Researcher: The surface this binder covers is a set of strands and loops on a DUF2147 domain-containing protein from Chromatiaceae. The binder is a 90-residue minibinder.

Target: MMRRFRLLGILVLLVPLAAWSAEPSPVGFWLVQDGGAVVRLQEFGGVLNGRTVWMKESSYPSDDPEGRAGKPLLDDFNPNPALREHKRLGLQILSGFVPGDTPGVYSGGQVYNPRDGKTYSGTITLAGKDRLELRGYVVISLLGKTQTWTRVDPAKYGLKP

Starting binder: SPLYDAQRRLLLRVIRKYAKDPEDREELIDMVENADNEEGMPDVPGSGSRREYRRRHAPGSPQASAEEKYSRLAEILQRLLDEAERDARQ

Backbone model:
């Protein structure tokens, strides 16, 4: 008759793997802080980029002073006149983010704001699996502002995964 | 934050050494010392309607004037940092 065997040794091997896989991914769909847009973050070749895939107000309002009511919002503040006829919906607004020195931090990226046509330096910091902090800054990260974005289900916005 | 404290000290050192115009130096010091206030800083993407943004940022508005001043000072500060980096390579 064999004596009782304890299987406690297997449990020790699993803990390190869980710690290594605990970091959430920035890839996915993110509702911006004021709820006005959903940005899709995607990674290609180790570089994280972001594109506006939904806008709460994607067309000019009925009282537009330039008579564009109902037409798609354009990138009309872009410093390059050749780009001003591009739609704001579908625009890449985050580019060039790479993993930083700290897990969950992505740095070296750029943030384009189509409302003023300006490009800022950017850092993305994950705050758990469903929140991220986007810091846009000039010169050095001290001189900036931070927004909190929330992960969303793309189906809620009529978007495919 | 330890990072922002270190950055503040670096920027103040650069401003005091390289900013020649007394008015620019005073304004740059104020900007760096009040950086965690975020007043006058440019917005990042994701704020509300385009019409509300246009109203807030109409030419001559207080917000547009503050953002123009902040952008000018940031350009000056970048030039001072570039100068400091060139000197450090000597």
């Amino acid at each position: 008759m064999m004596r009782r065997f304890r299987l406690l040794g297997i449990l020790v091997l699993l803990v390190p793997l869980a710690a290594w896989s605990a970091e959430p991914s920035p890839v996915g769909f993110w509702l911006v802080q004021d709820g006005g847009a959903v940005v899709r973050l995607q990674e290609f070749g180790g570089v994280l980029n972001g594109r506006t895939v939904w806008m709460k107000e994607s067309s000019y309002p009925s009282d537009d002073p330039e008579g564009r009511a109902g037409k798609p919002l354009l990138d009309d503040f872009n410093p390059n006149p050749a780009l001003r006829e591009h739609k704001r919906l579908g625009l890449q607004i985050l580019s060039g983010f790479v993993p930083g020195d700290t897990p969950g931090v992505y740095s070296g990226g750029q943030v384009y704001n189509p409302r003023d046509g300006k490009t800022y330096s950017g850092t993305i910091t994950l705050a758990g699996k469903d929140r991220l902090e986007l810091r846009g800054y000039v010169v050095i990260s001290l001189l900036g502002k931070t927004q909190t974005w929330t992960r969303v289900d793309p189906a809620k916005y009529g978007l495919k995964p | 934050s330890p990072l922002y404290d270190a950055q503040r000290r670096l920027l103040l050192r650069v401003i005091r050494k390289y900013a020649k115009d007394p008015e620019d130096r005073e304004e740059l010091i104020d900007m760096v010392e009040n950086a965690d206030n975020e007043e006058g800083m440019p917005d990042v993407p994701g704020s509300g309607s385009r019409r509300e943004y246009r109203r807030r940022h109409a030419p001559g508005s207080p917000q547009a004037s503050a953002e123009e001043k902040y952008s000018r000072l940031a350009e000056i500060l970048q030039r001072l940092l570039d100068e400091a980096e060139r000197d450090a390579r000597q």

Modeller: The binder's first and fourth helices flank a hydrophobic target loop, Val138 to Leu143. A long binder loop crosses the strands, and the third helix meets a charged patch around target Arg115. All structures and binding effects here are inferred by computation, not observed.

Researcher: What happens with p.Leu3Ile, p.Arg56His and p.Leu77Lys together?

Modeller: Binder Leu3 grazes target Ser141, binder Arg56 has no stable partner, and Leu77, in the fourth helix, rests on target Val139. Predicted affinity falls sharply, and the mutant has no reliable pose. A charge beside the hydrophobic loop may be costly, but the edits cannot be separated.

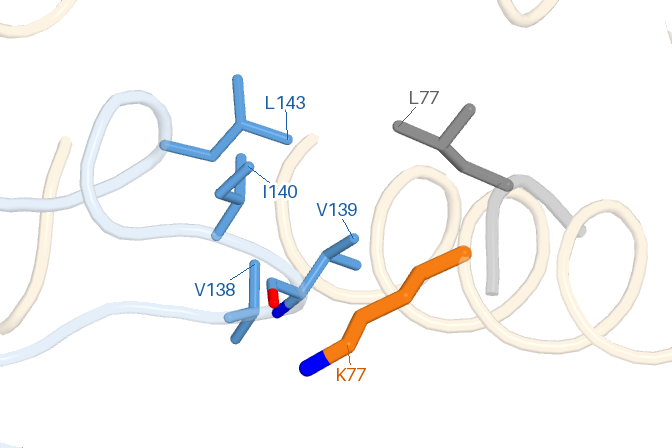
The p.Leu77Lys edit, overlaid on the parent's pose near target Val139, with the old side chain gray, the new one orange and target residues blue. Each close-up shows one of several predicted models, with close polar atoms joined by dashes; the discussion ignores those that don't recur across predictions.

Researcher: And p.Tyr4Leu, p.Leu11Phe and p.Ala35Trp?

Modeller: In the first helix, Tyr4 hydrogen-bonds to target Arg135, and Leu11 lies against target Ile140 and Leu143. Binder loop residue Ala35 touches target Leu142. This mutant comes out far behind in the prediction. It cannot be placed confidently, perhaps because several contacts around one target loop change at once.

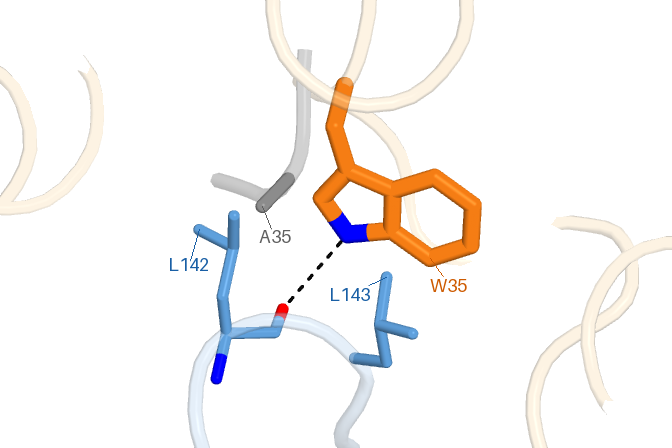
The p.Ala35Trp edit beside target Leu142 and Leu143.

Researcher: What about p.Ala35Tyr alone, at that contact with target Leu142?

Modeller: Predicted affinity is about the same, so the parent, the best design so far, stays. Tyrosine still touches Leu142, while binder Arg8 loses its contact there. A ring seems tolerated without adding much.

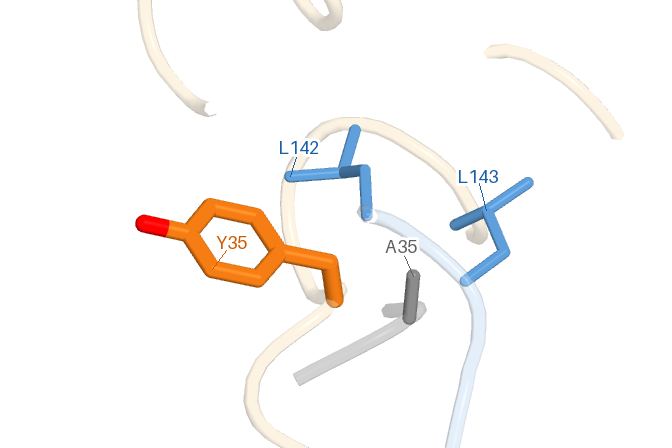
The p.Ala35Tyr edit beside target Leu142 and Leu143.

Researcher: How does p.Leu77Ser fare, replacing the leucine on target Val139?

Modeller: It is predicted to bind far worse. Serine makes no lasting contact, and although binder Gln78 now reaches Val139, that nonpolar spot probably needs leucine's larger hydrophobic side chain.

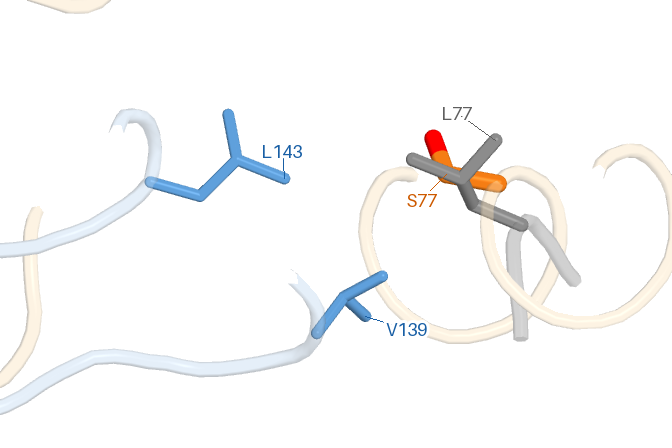
The p.Leu77Ser edit with target Val139 and Leu143.

Researcher: And p.Glu38Leu, in the binder's loop?

Modeller: The glutamate lies against target Lys145. The mutant comes out about level in the prediction. Leucine meets target Leu143 instead, while binder Leu11 loses target Ile140, so gains and losses may cancel.

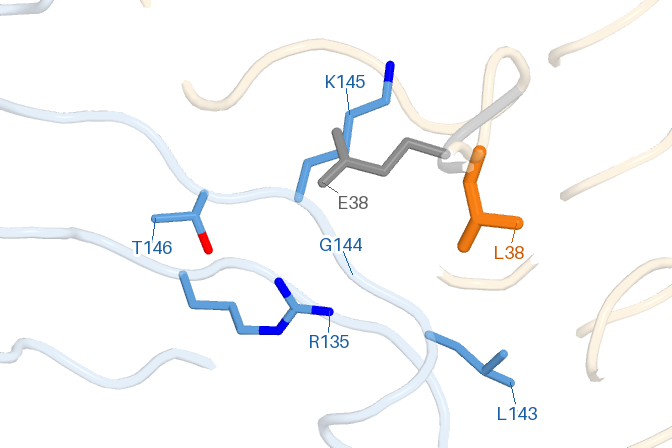
The p.Glu38Leu edit near target Arg135, Leu143 and Lys145.

Researcher: What do p.Ala35Phe, p.Val44Asn and p.Ser49Tyr do together?

Modeller: These binder loop residues touch, respectively, target Leu142, Gly136 with Gln147, and, faintly, Glu57. Predicted affinity is lower. The phenylalanine meets target Leu143 and Gly144, the asparagine hydrogen-bonds to target Asp34, and the tyrosine reaches target Tyr60, Pro61 and Leu73. Binder Gly48 loses its backbone bond to Asp34, so the loop may sit less well, though no single edit can be blamed.

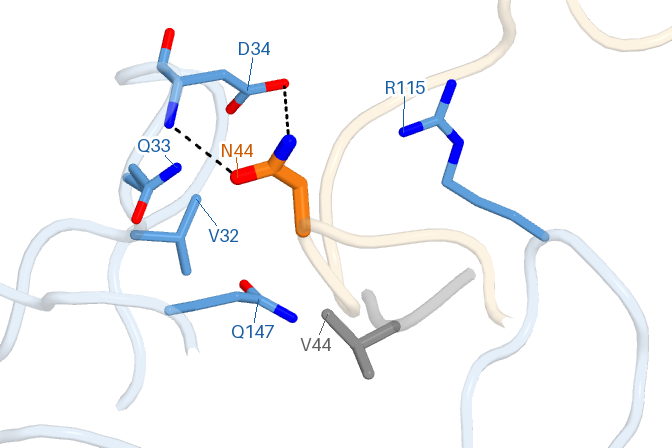
The p.Val44Asn edit near target Asp34 and Gln147, with the parent overlaid on the mutant's pose.

Researcher: What about p.Ser47Lys?

Modeller: Binder Ser47 bonds through its backbone to target Asp34. Predicted affinity hardly moves. The lysine's backbone bonds to target Arg115 instead, apparently an even trade.

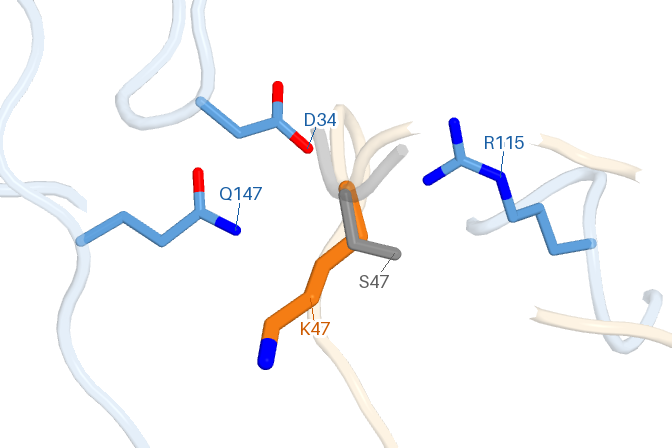
The p.Ser47Lys edit with target Asp34 and Arg115.

Researcher: And p.Leu11Tyr, where the leucine meets target Ile140 and Leu143?

Modeller: Predicted affinity falls steeply, and no dependable pose emerges. A bulkier ring with a polar hydroxyl probably fits poorly against those hydrophobic side chains. The starting design remains the parent.

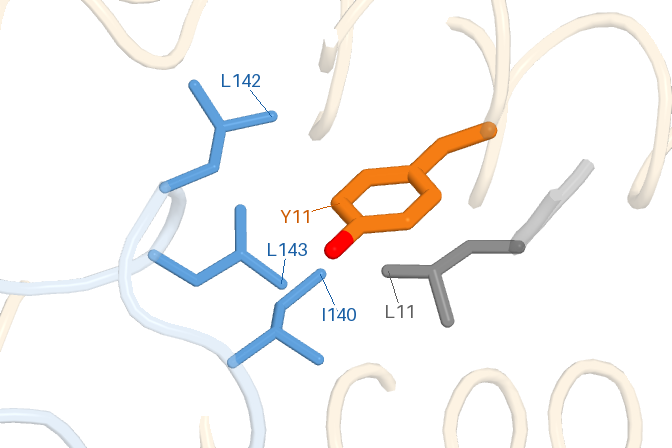
The p.Leu11Tyr edit near target Ile140, Leu142 and Leu143.

Researcher: What does p.Gly46Ala do?

Modeller: This binder loop glycine only brushes target Val32, Asp34, Arg115 and Gln147. The mutant comes out ahead in the prediction and becomes the parent. Alanine rests against target Arg115 and makes a backbone hydrogen bond to target Asn113, while binder Val44 and Pro45 gain contacts with target Tyr120 and Trp149, respectively. The methyl group may both fill space and steady a flexible loop.

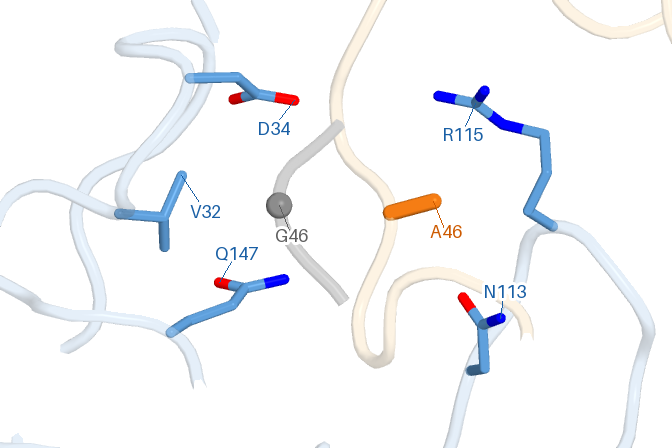
The p.Gly46Ala edit among target Asp34, Asn113, Arg115 and Gln147.

Researcher: On that parent, what about p.Leu3Pro, at the leucine that grazes target Ser141?

Modeller: It is predicted to bind about as well, and is not kept. Proline has no steady partner. It often disrupts helices, but is probably tolerated so near the start of one.

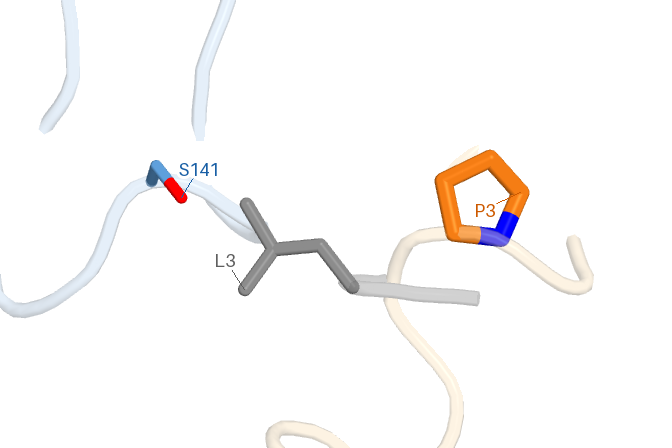
The p.Leu3Pro edit near target Ser141.

Researcher: And next door, p.Tyr4Glu?

Modeller: Besides hydrogen-bonding to target Arg135, the tyrosine lies against it and against target Ser141 and Leu142. Predicted affinity is much lower. Glutamate keeps only the Leu142 contact and forms no salt bridge with the arginine, suggesting that an opposite charge cannot replace the ring's reach and packing.

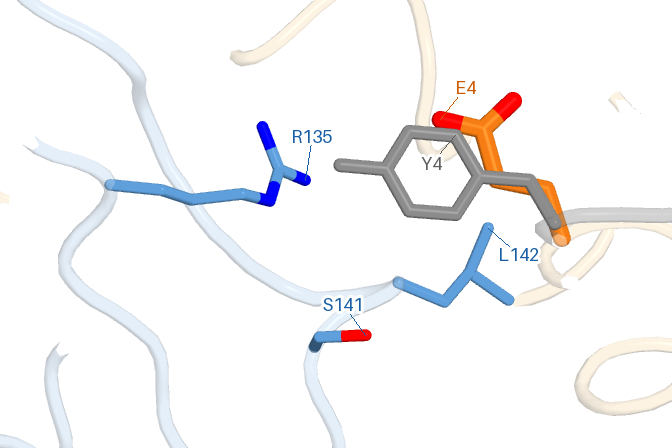
The p.Tyr4Glu edit with target Arg135, Ser141 and Leu142.

Researcher: How about p.Ala35Val, at the alanine on target Leu142?

Modeller: This mutant comes out behind in the prediction. Valine adds a contact with target Leu143, but binder Pro45 loses its backbone bond to target Gln147. Since tyrosine is tolerated here, branching close to the backbone is a likelier problem than size.

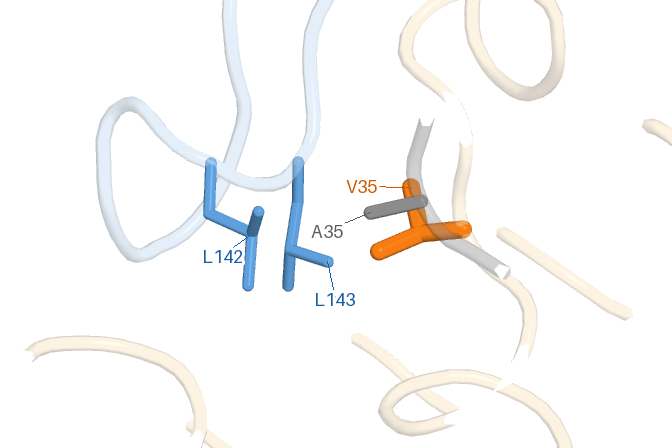
The p.Ala35Val edit beside target Leu142 and Leu143.

Researcher: What happens with p.Glu38Tyr, p.Pro45Leu and p.Tyr53Arg?

Modeller: Binder Glu38 touches target Lys145, binder Pro45 sits on target Ile93 and Trp149, and Tyr53, in the third helix, leans on target Arg115. Predicted affinity falls. The new tyrosine finds no stable partner, the leucine keeps Trp149 but loses Ile93, and the arginine lies near target Arg88 and Arg115. Lost packing and charge repulsion could both contribute.

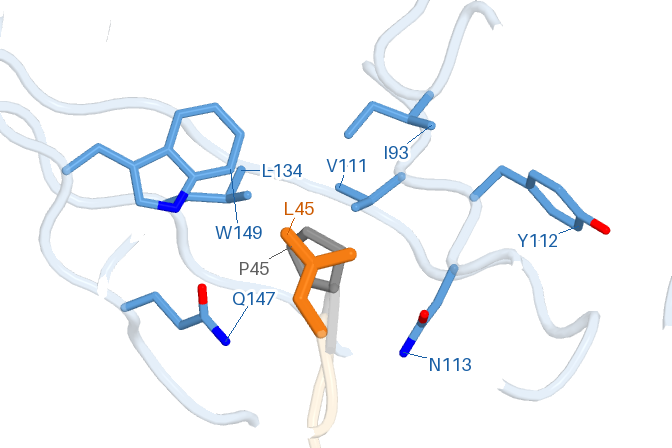
The p.Pro45Leu edit among target Ile93, Asn113, Gln147 and Trp149.

Researcher: And p.Val32Gln, p.Val44His and p.Ser47Val?

Modeller: The binder's Val32, in its second helix, skims target Leu142. Its Val44 now lies on target Val111 and Tyr120, and its Ser47 bonds to target Asp34 and touches target Gly36. The mutant is predicted to bind far worse. Without a trustworthy pose, contacts cannot explain why.

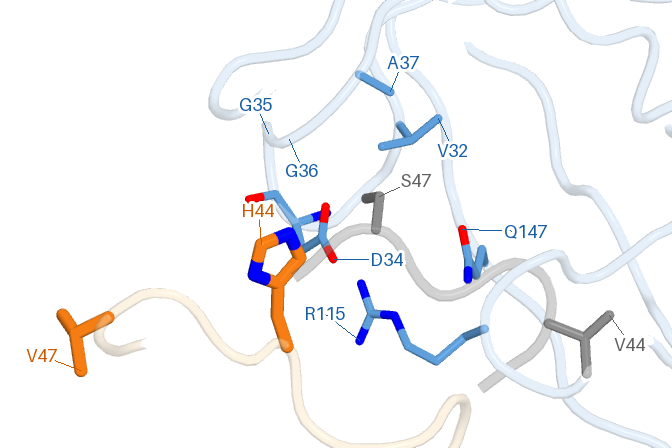
The p.Val44His and p.Ser47Val edits, overlaid on the parent's pose near target Asp34, Gly36 and Gln147.

Researcher: What about p.Ser47Ala alone, at that serine on target Asp34 and Gly36?

Modeller: Predicted affinity rises, making this mutant the parent. Alanine gives up the side-chain hydrogen bond but keeps the backbone one to Asp34, and touches target Ala37 as well as Gly36. A methyl group may suit this small patch, with no hydroxyl to strip of water.

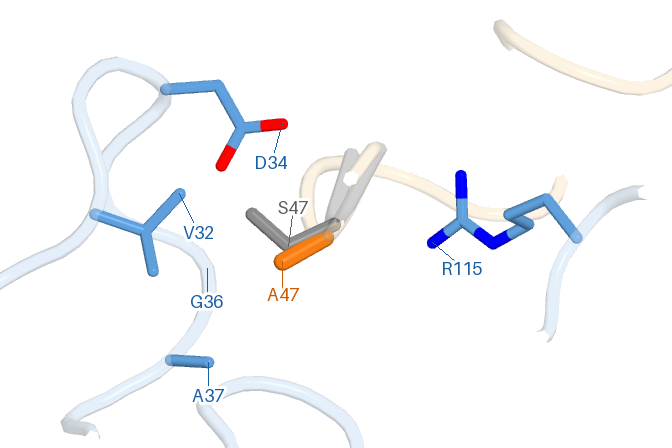
The p.Ser47Ala edit with target Asp34, Gly36 and Ala37.

Researcher: And p.Met41Arg and p.Arg50Glu, together with p.Ala47Ser, which puts the serine back?

Modeller: Binder Met41 touches target Tyr120, Tyr137, Gly144 and Lys145, and Ala47 sits as just described. Arg50, in the third helix, rests on target Tyr60 and Leu73, close to target Arg68 and Arg88. Predicted affinity is higher, and all three edits are kept.

Binder Glu50 forms salt bridges with target Arg88 and Arg115, and the serine regains its side-chain bond to target Asp34. Binder Arg41 bonds to the backbone of target Gly144, though it nears the like charge of target Arg135. Turning repulsion into attraction at position 50 is a plausible reason, but no mutant isolates it.

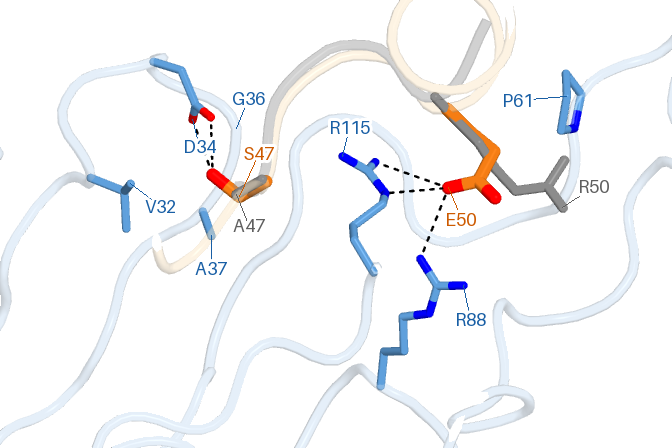
The p.Arg50Glu and p.Ala47Ser edits with target Asp34, Gly36, Arg88 and Arg115.

Researcher: Which design is best overall?

Modeller: That last mutant, which differs from the start by p.Met41Arg, p.Gly46Ala and p.Arg50Glu. It is predicted to bind far better than the start, with a confidently modelled interface.

Final binder: SPLYDAQRRLLLRVIRKYAKDPEDREELIDMVENADNEEGRPDVPASGSEREYRRRHAPGSPQASAEEKYSRLAEILQRLLDEAERDARQ

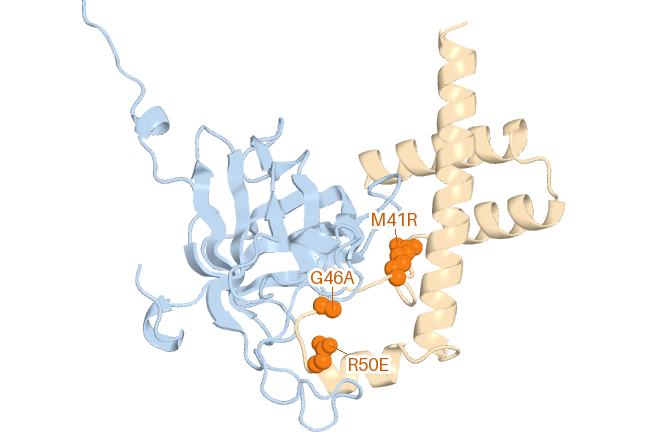
The whole final complex, with the target pale blue, the binder pale orange and side chains that differ from the start as orange spheres.

Researcher: What does this target want from a binder?

Modeller: Around the target's hydrophobic loop, the predictions favor tyrosine at binder position 4 and leucines at 11 and 77. Glutamate, tyrosine and serine, respectively, each carry a large predicted cost there.

Across the strands, they favor a binder loop with backbone bonds to target Asp34, Asn113 and Gln147, and alanine over glycine at 46. At 47, alanine is favored over serine in isolation, though the best design has serine. Keeping binder Val44, Pro45 and Tyr53 looks prudent, but that evidence comes from combined edits, as does the support for Arg41 and for Glu50 facing the target's arginines.

Binder positions 3 and 38 appear more forgiving. The predictions argue against valine at 35 and, more tentatively, against positive charge near target Arg88 and Arg115.